Shaping a nanobody against a Lactobacillus LysR regulator

The target, a LysR family transcriptional regulator from Lactobacillus, possibly just one domain of it: MNFKQLNYFLVVAEEGQITSAAKRLFVGQPALSYQLKQLEEELGAKLFIRQPYGIELTEAGKKLRDYAGQILTLAKNVQTEITELDRGDSFCGHDRHGRRGSGQSQRDRDQ

The starting nanobody: QVQLQESGGGLVQPGGSLRLSCAASGSISDGYRMGWYRQAPGKQREPVAISLVLLEPGYAEPVKGRFTISRDNAQNKVYLQMNSLKPEDTAVYYCWLYDILRHPLSWGQGTQVTVSS

Folding the sequences together gives this model.
Amino acid sequence: MNFKQLNYFLVVAEEGQITSAAKRLFVGQPALSYQLKQLEEELGAKLFIRQPYGIELTEAGKKLRDYAGQILTLAKNVQTEITELDRGDSFCGHDRHGRRGSGQSQRDRDQ
Amino acid sequence: QVQLQESGGGLVQPGGSLRLSCAASGSISDGYRMGWYRQAPGKQREPVAISLVLLEPGYAEPVKGRFTISRDNAQNKVYLQMNSLKPEDTAVYYCWLYDILRHPLSWGQGTQVTVSS
């Protein structure tokens, strides 16, 4: 299970059709179908019910939709927070923290 | 609810460049899927670019290598850099965003891009 498969799964779930999802993602429909099949095989469950009018989520697909959104959000947030620490985004907080850090005698007295 | 406002359109000569901006009224999460659509006169709206979470962006074949989608969470904006513009790029450009947590798809009002001599 990887971020490509989760992104592709969510777009397919939103579009309700593999053809329109492939267009929105700018990928070939065979490549999209392959990634979704690999995801289903890894999870050991069908995620979609294929219908003449489009596709619907199975119960497993509905669960994955809910978790996939949370997984992608958390992964991106972690990446962003680490990147911002590396850039010194705490500039104002570091200056105040440095002064408050020397005030450690207050916290040490309480402990 | 996020509201979207596109800007940066205008009249430009073939081969010119424009940078479209899309300002969001609410905070843009890092997890949002975002993109641009365009609608030329007498044609249906078509996808132009998509920004995915932790994955390289996707582009329509006619714009690959010329257009670049990006975003700036600090400014709460999404951008479309359009280089080497052609008359066939003439359209109203719309930004869109889809919340990873299944909020309704949001659309902007659009900005006109006209490429002509």

The site spans the target's helical stretches Phe3 to Glu15, Lys23 to Leu25 and Arg65 to Gln79, plus loop residues Phe26 and Val27. Every structure and outcome here is computed, and none is measured. Numbering runs sequentially along each chain, without an antibody scheme. All changes are in the binder, and each mutant is built on and compared with the incumbent, the best design so far.

Would His103Asn, in CDR3, be expected to raise or lower binding?

Prediction: Neither, most likely. Neither side chain holds a steady contact with the target, so there seems little to gain or lose. The starting design remains the incumbent.

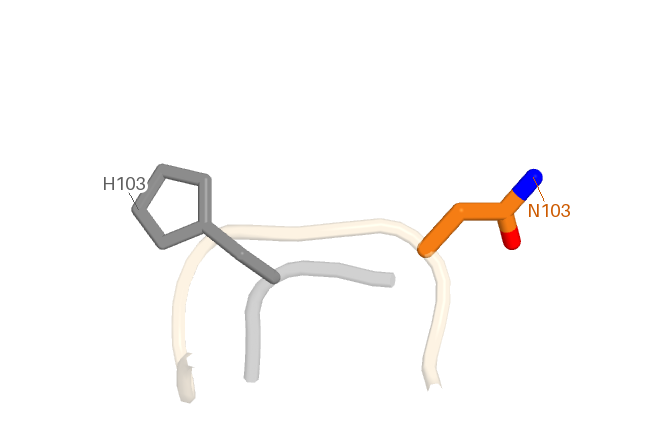
His103Asn, with no target residue near enough to draw; close-ups show old side chains in gray, new ones in orange and target residues in blue. These views use one predicted model apiece and draw its polar contacts as dashes; the text goes by what most predictions agree on, which may be fewer bonds.

How should we classify the effect of Gly58Trp, in CDR2: enhancing, neutral or detrimental?

Prediction: Strongly detrimental. Glycine only grazes the target's Leu25 and Phe26, and with tryptophan no reliable pose emerges. The large rigid ring may simply not fit.

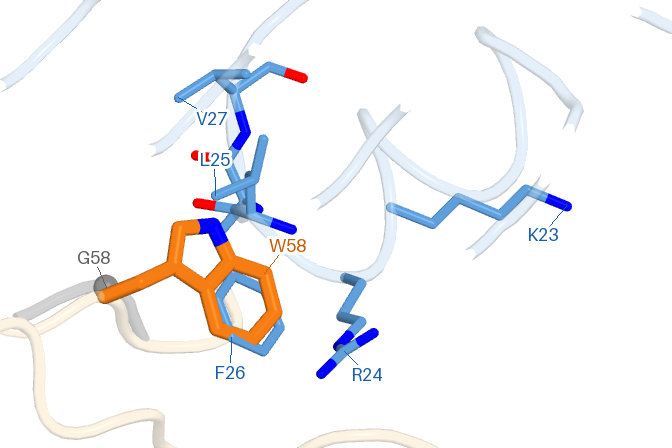
Gly58Trp laid onto the earlier pose, beside target residues Lys23 to Val27.

What do Leu54Val in CDR2 and Tyr98Phe in CDR3 do to affinity?

Prediction: They reduce it. Leu54 lies against the target's Phe3, Ala75, Lys76 and Gln79, whereas the shorter valine reaches only Phe3 and Ala75. Either ring at 98 meets the target's Glu14. Lost reach is a plausible cause, though the pair is not separated.

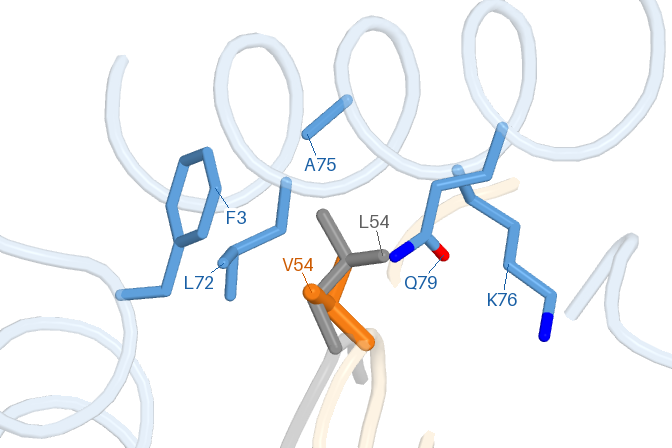
Leu54Val among target Phe3, Ala75, Lys76 and Gln79.

Would Ile50Tyr with Leu52Trp, both in CDR2, raise or lower binding?

Prediction: Lower it sharply. Ile50 rests on the target's Leu25 and Phe26, and Leu52 on its Asn7 and Leu25. The mutant finds no dependable pose, perhaps because aromatic rings overfill that space.

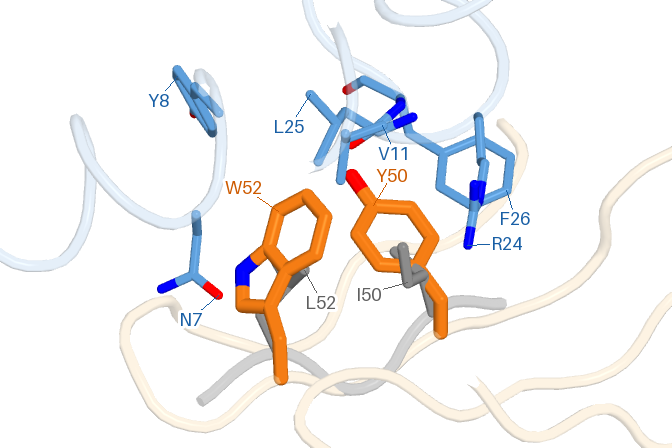
Ile50Tyr and Leu52Trp laid onto the earlier pose, near target Asn7, Leu25 and Phe26.

Is Gly31Asn in CDR1, together with Ile50Val, enhancing, neutral or detrimental?

Prediction: Detrimental. Where glycine brushed the target's Thr73, Asn31 hydrogen bonds to the backbone of its Gly69. Val50 keeps the target's Phe26 but loses Leu25. A new hydrogen bond evidently does not guarantee a better design.

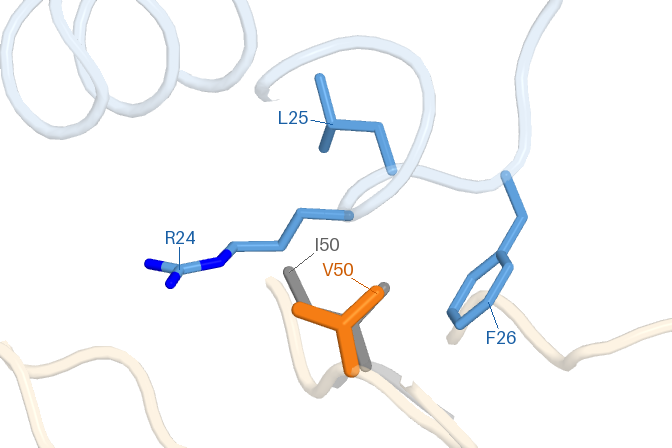
Ile50Val beside target Arg24, Leu25 and Phe26.

What does Asp30Gly, in CDR1, do to affinity?

Prediction: It raises it. Aspartate leaned on the target's Lys76, while glycine only skims Thr73, Lys76 and Asn77. Elsewhere, binder Arg33 gains the target's Val11 and binder Leu101 gains Gly69 and Gln70, although Ile50 loses Leu25. Removing the side chain may let the loops settle differently. This mutant becomes the incumbent.

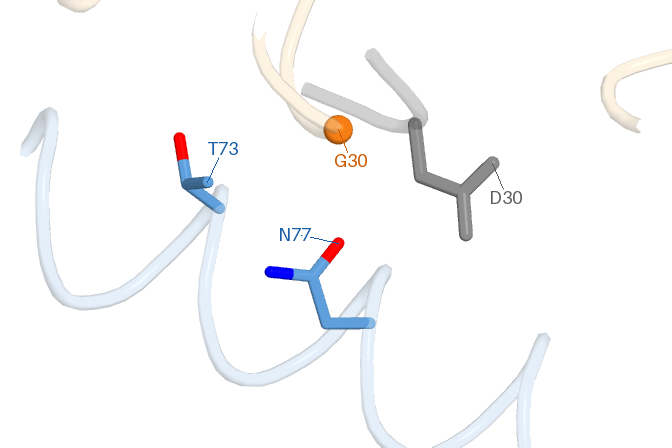
Asp30Gly near target Thr73 and Asn77.

Should Gly58Arg with Tyr59Met, both in CDR2, raise or lower binding?

Prediction: Lower it greatly. Unlike glycine, Arg58 hydrogen bonds to the target's Tyr8 and Leu25 backbone and presses on Phe26, while position 59 stays peripheral. But the pose shifts, and binder Tyr37 loses its hydrogen bond to the target's Arg24. Accommodating the long arginine may cost more than it returns.

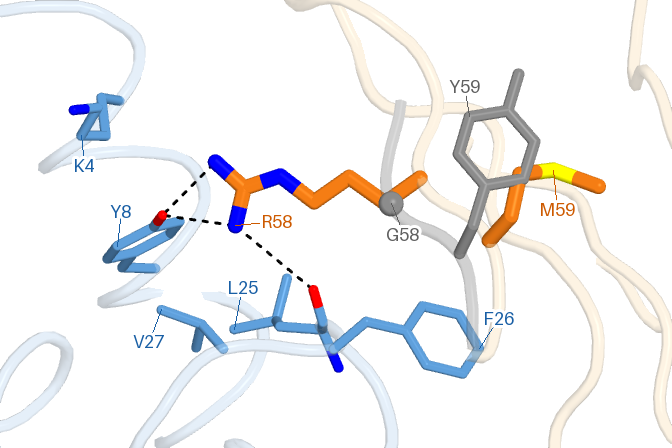
Gly58Arg and Tyr59Met near target Tyr8, Leu25 and Phe26.

How would we classify Arg33Ile, in CDR1, combined with His103Asn?

Prediction: Enhancing. Arg33 touched the target's Val11 and formed a salt bridge with Glu14; isoleucine only brushes Asn7 and Val11. Asn103 skims the target's Glu14 and Arg65. Meanwhile binder Ile50, Leu52 and Tyr98 pick up the target's Leu25, Asn7 and Leu10, respectively. Closer packing may outweigh the salt bridge, though Arg33Ile is never tested alone. Both changes enter the incumbent.

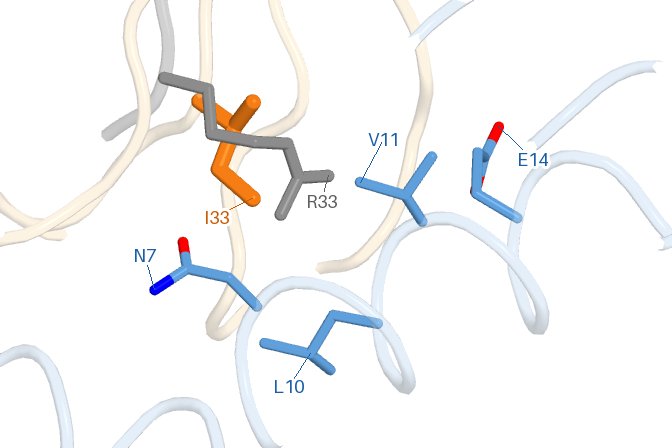
Arg33Ile facing target Asn7, Leu10, Val11 and Glu14.

What do Gly58Asn and the CDR3 change Ile100Ala do to affinity?

Prediction: They raise it. Asn58 hydrogen bonds to the target's Leu25 backbone and lies against Phe26, which glycine hardly reached. Ala100 keeps the target's Leu10 but gives up Gly69 and Leu72, and binder Ser29 and Gly31 gain hydrogen bonds to Thr73. A compact amide may bond without crowding, and alanine may let CDR1 approach, but the credit is shared. Both carry forward.

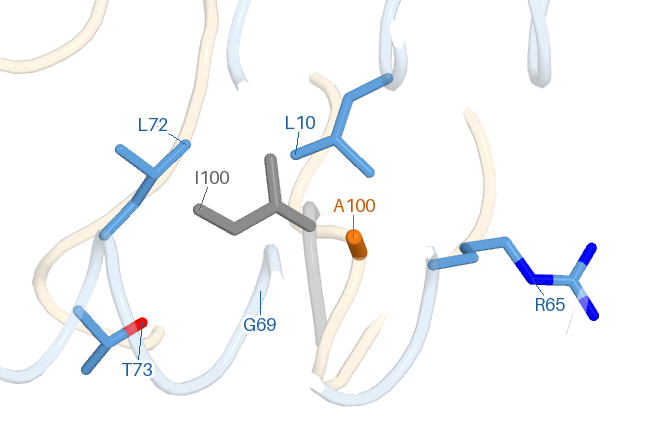
Ile100Ala near target Leu10, Gly69, Leu72 and Thr73.

Would Asn58Met with Ala100Trp be expected to raise or lower binding?

Prediction: Lower it considerably. Methionine keeps the target's Phe26, but its side chain cannot donate the hydrogen bond to Leu25. Trp100 adds contact with the target's Gly69 and Leu72, even bonding to the Gly69 backbone, yet CDR1 loosens from Thr73. Either the missing amide or the added bulk could be responsible.

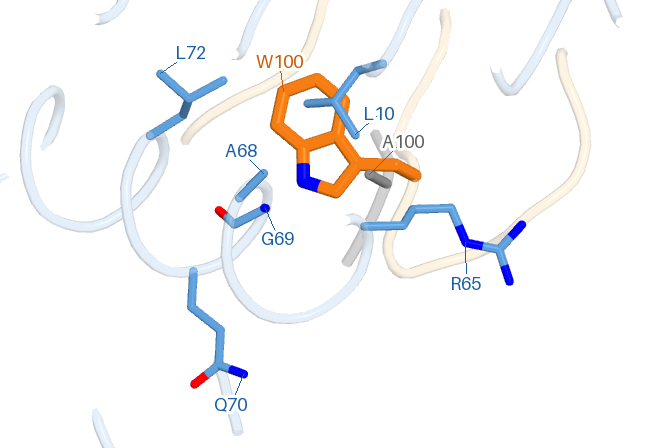
Ala100Trp among target Leu10, Gly69 and Leu72.

Is Tyr98Ala with Ala100Gly enhancing, neutral or detrimental?

Prediction: Strongly detrimental. Both residues lay against the target's Leu10. Now Ala98 keeps only Glu14, Gly100 scarcely reaches Leu10, and binder Leu101 leaves Gly69 and Gln70. Trimming both probably uncovers a hydrophobic patch and slackens CDR3.

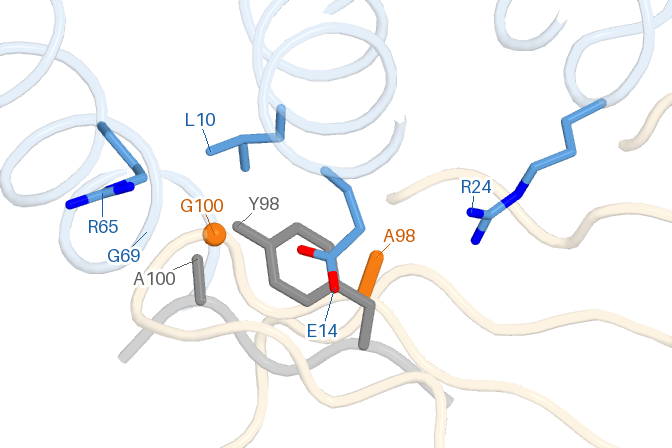
Tyr98Ala and Ala100Gly near target Leu10, Glu14 and Gly69.

What do Leu52Val and the CDR3 change Leu101Ile do to affinity?

Prediction: They reduce it. Val52 holds the target's Asn7 but loses Leu25, and Ile101 holds Gly69 and Gln70 but loses Thr73. Both stay hydrophobic, so length and branching seem to matter.

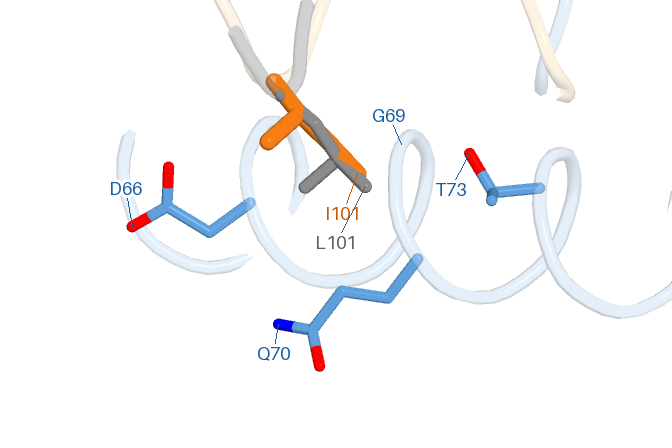
Leu101Ile beside target Gly69, Gln70 and Thr73.

Would Leu52Val alone raise or lower binding?

Prediction: Lower it, most likely. Valine again misses the target's Leu25, and binder Leu55 slips off Phe3 and Asn7. This change suffices for a loss, apparently because leucine's length is needed to span Asn7 and Leu25.

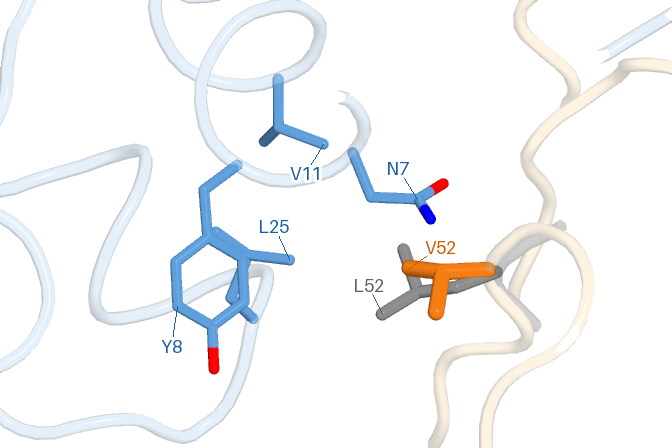
Leu52Val near target Asn7, Tyr8, Val11 and Leu25.

How should we classify Ile50Trp with Tyr59Phe?

Prediction: Strongly detrimental. Ile50 nestles against the target's Arg24, Leu25 and Phe26, while Tyr59 just grazes Phe26. No trustworthy pose survives. Crowding at 50 would fit the earlier tyrosine result, though both mutants carry a second change.

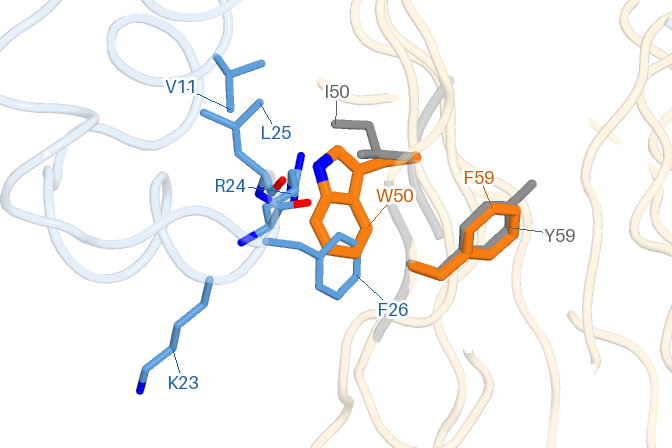
Ile50Trp and Tyr59Phe laid onto the earlier pose, near target Arg24, Leu25 and Phe26.

What do Val53Ile, in CDR2, and Tyr59Lys do to affinity?

Prediction: They reduce it sharply. Ile53 preserves valine's backbone hydrogen bond to the target's Asn7 and its contact with Leu72, and Lys59 stays as marginal as tyrosine. Binder Ser29 packs less on the target's Thr73, but the contacts do not explain so large a drop.

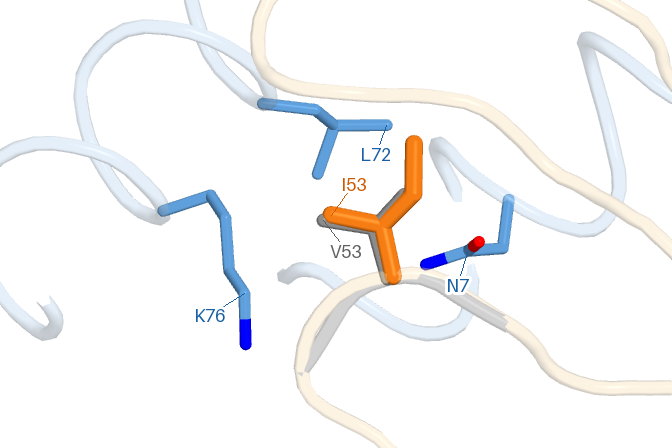
Val53Ile near target Asn7, Leu72 and Lys76.

Would Tyr98Phe alone be expected to raise or lower binding?

Prediction: Neither; it likely leaves binding about unchanged. The ring still covers the target's Leu10 and Glu14 and adds Val11, so the hydroxyl appears dispensable. That points to Leu54Val in the earlier pair, albeit on a different background. The incumbent keeps tyrosine.

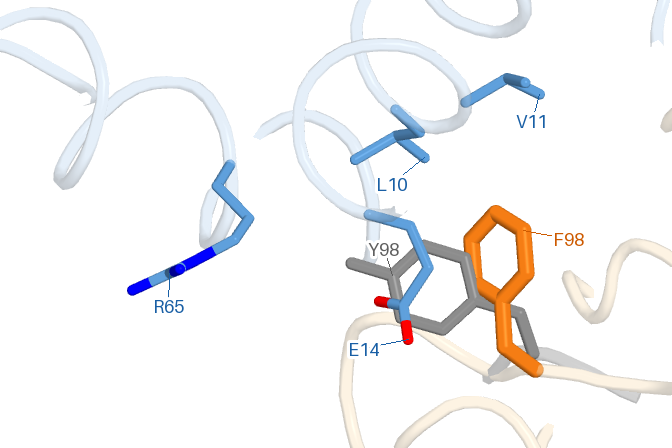
Tyr98Phe beside target Leu10, Val11 and Glu14.

Is Leu52Phe with Val53Ile enhancing, neutral or detrimental?

Prediction: Detrimental. Phe52 retains the target's Asn7 and Leu25 and adds Tyr8, while Ile53 repeats valine's contacts. However, binder Ser29 and Gly31 lose their hydrogen bonds to the target's Thr73. Extra bulk in CDR2 may nudge CDR1 away.

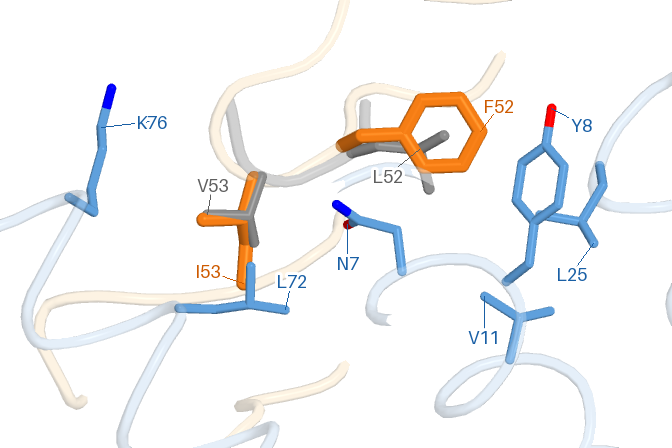
Leu52Phe and Val53Ile near target Asn7, Tyr8, Leu25 and Leu72.

The best design carries Asp30Gly, Arg33Ile, Gly58Asn, Ile100Ala and His103Asn. It is predicted to bind far better than the start, with a confidently modelled interface.

Its sequence: QVQLQESGGGLVQPGGSLRLSCAASGSISGGYIMGWYRQAPGKQREPVAISLVLLEPNYAEPVKGRFTISRDNAQNKVYLQMNSLKPEDTAVYYCWLYDALRNPLSWGQGTQVTVSS

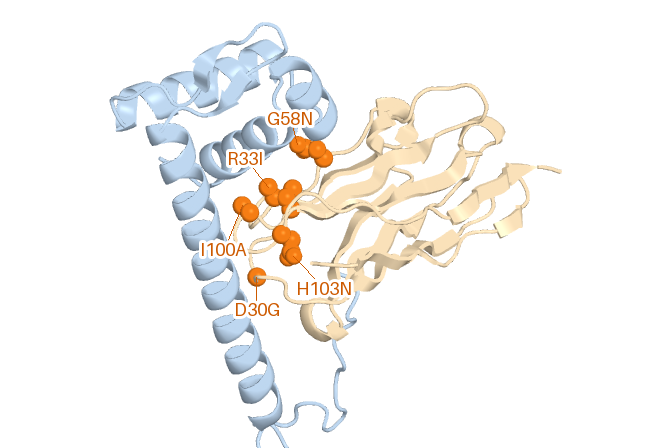
The final complex, with the target pale blue, the binder pale orange and side chains that differ from the start as orange spheres.

So what does this target want? The predictions favor closely fitted aliphatic residues in CDR2: Ile50 against the target's Arg24 to Phe26, Leu52 spanning its Asn7 and Leu25, Val53 with its backbone bonded to Asn7, and Leu54 and Leu55 around Phe3. At binder position 58 they favor a compact amide that reaches the target's Leu25 backbone.

Over the target's Leu10, they favor an aromatic ring at 98 and alanine at 100, with isoleucine at 33 in place of a salt-bridging arginine. Along the target's Gly69 to Thr73, they favor Leu101 and a CDR1 with glycine at 30, whose Ser29 and Gly31 hydrogen bond to Thr73.

They disfavor shortening Leu52 and placing tryptophan at 58. From paired changes, and so less certainly, they also disfavor aromatics at 50 or 52, valine at 50 or 54, isoleucine at 53, long side chains at 58, replacing Tyr59, and stripping 98 and 100 together. Above all, they warn against adding a local contact at the expense of the fit elsewhere.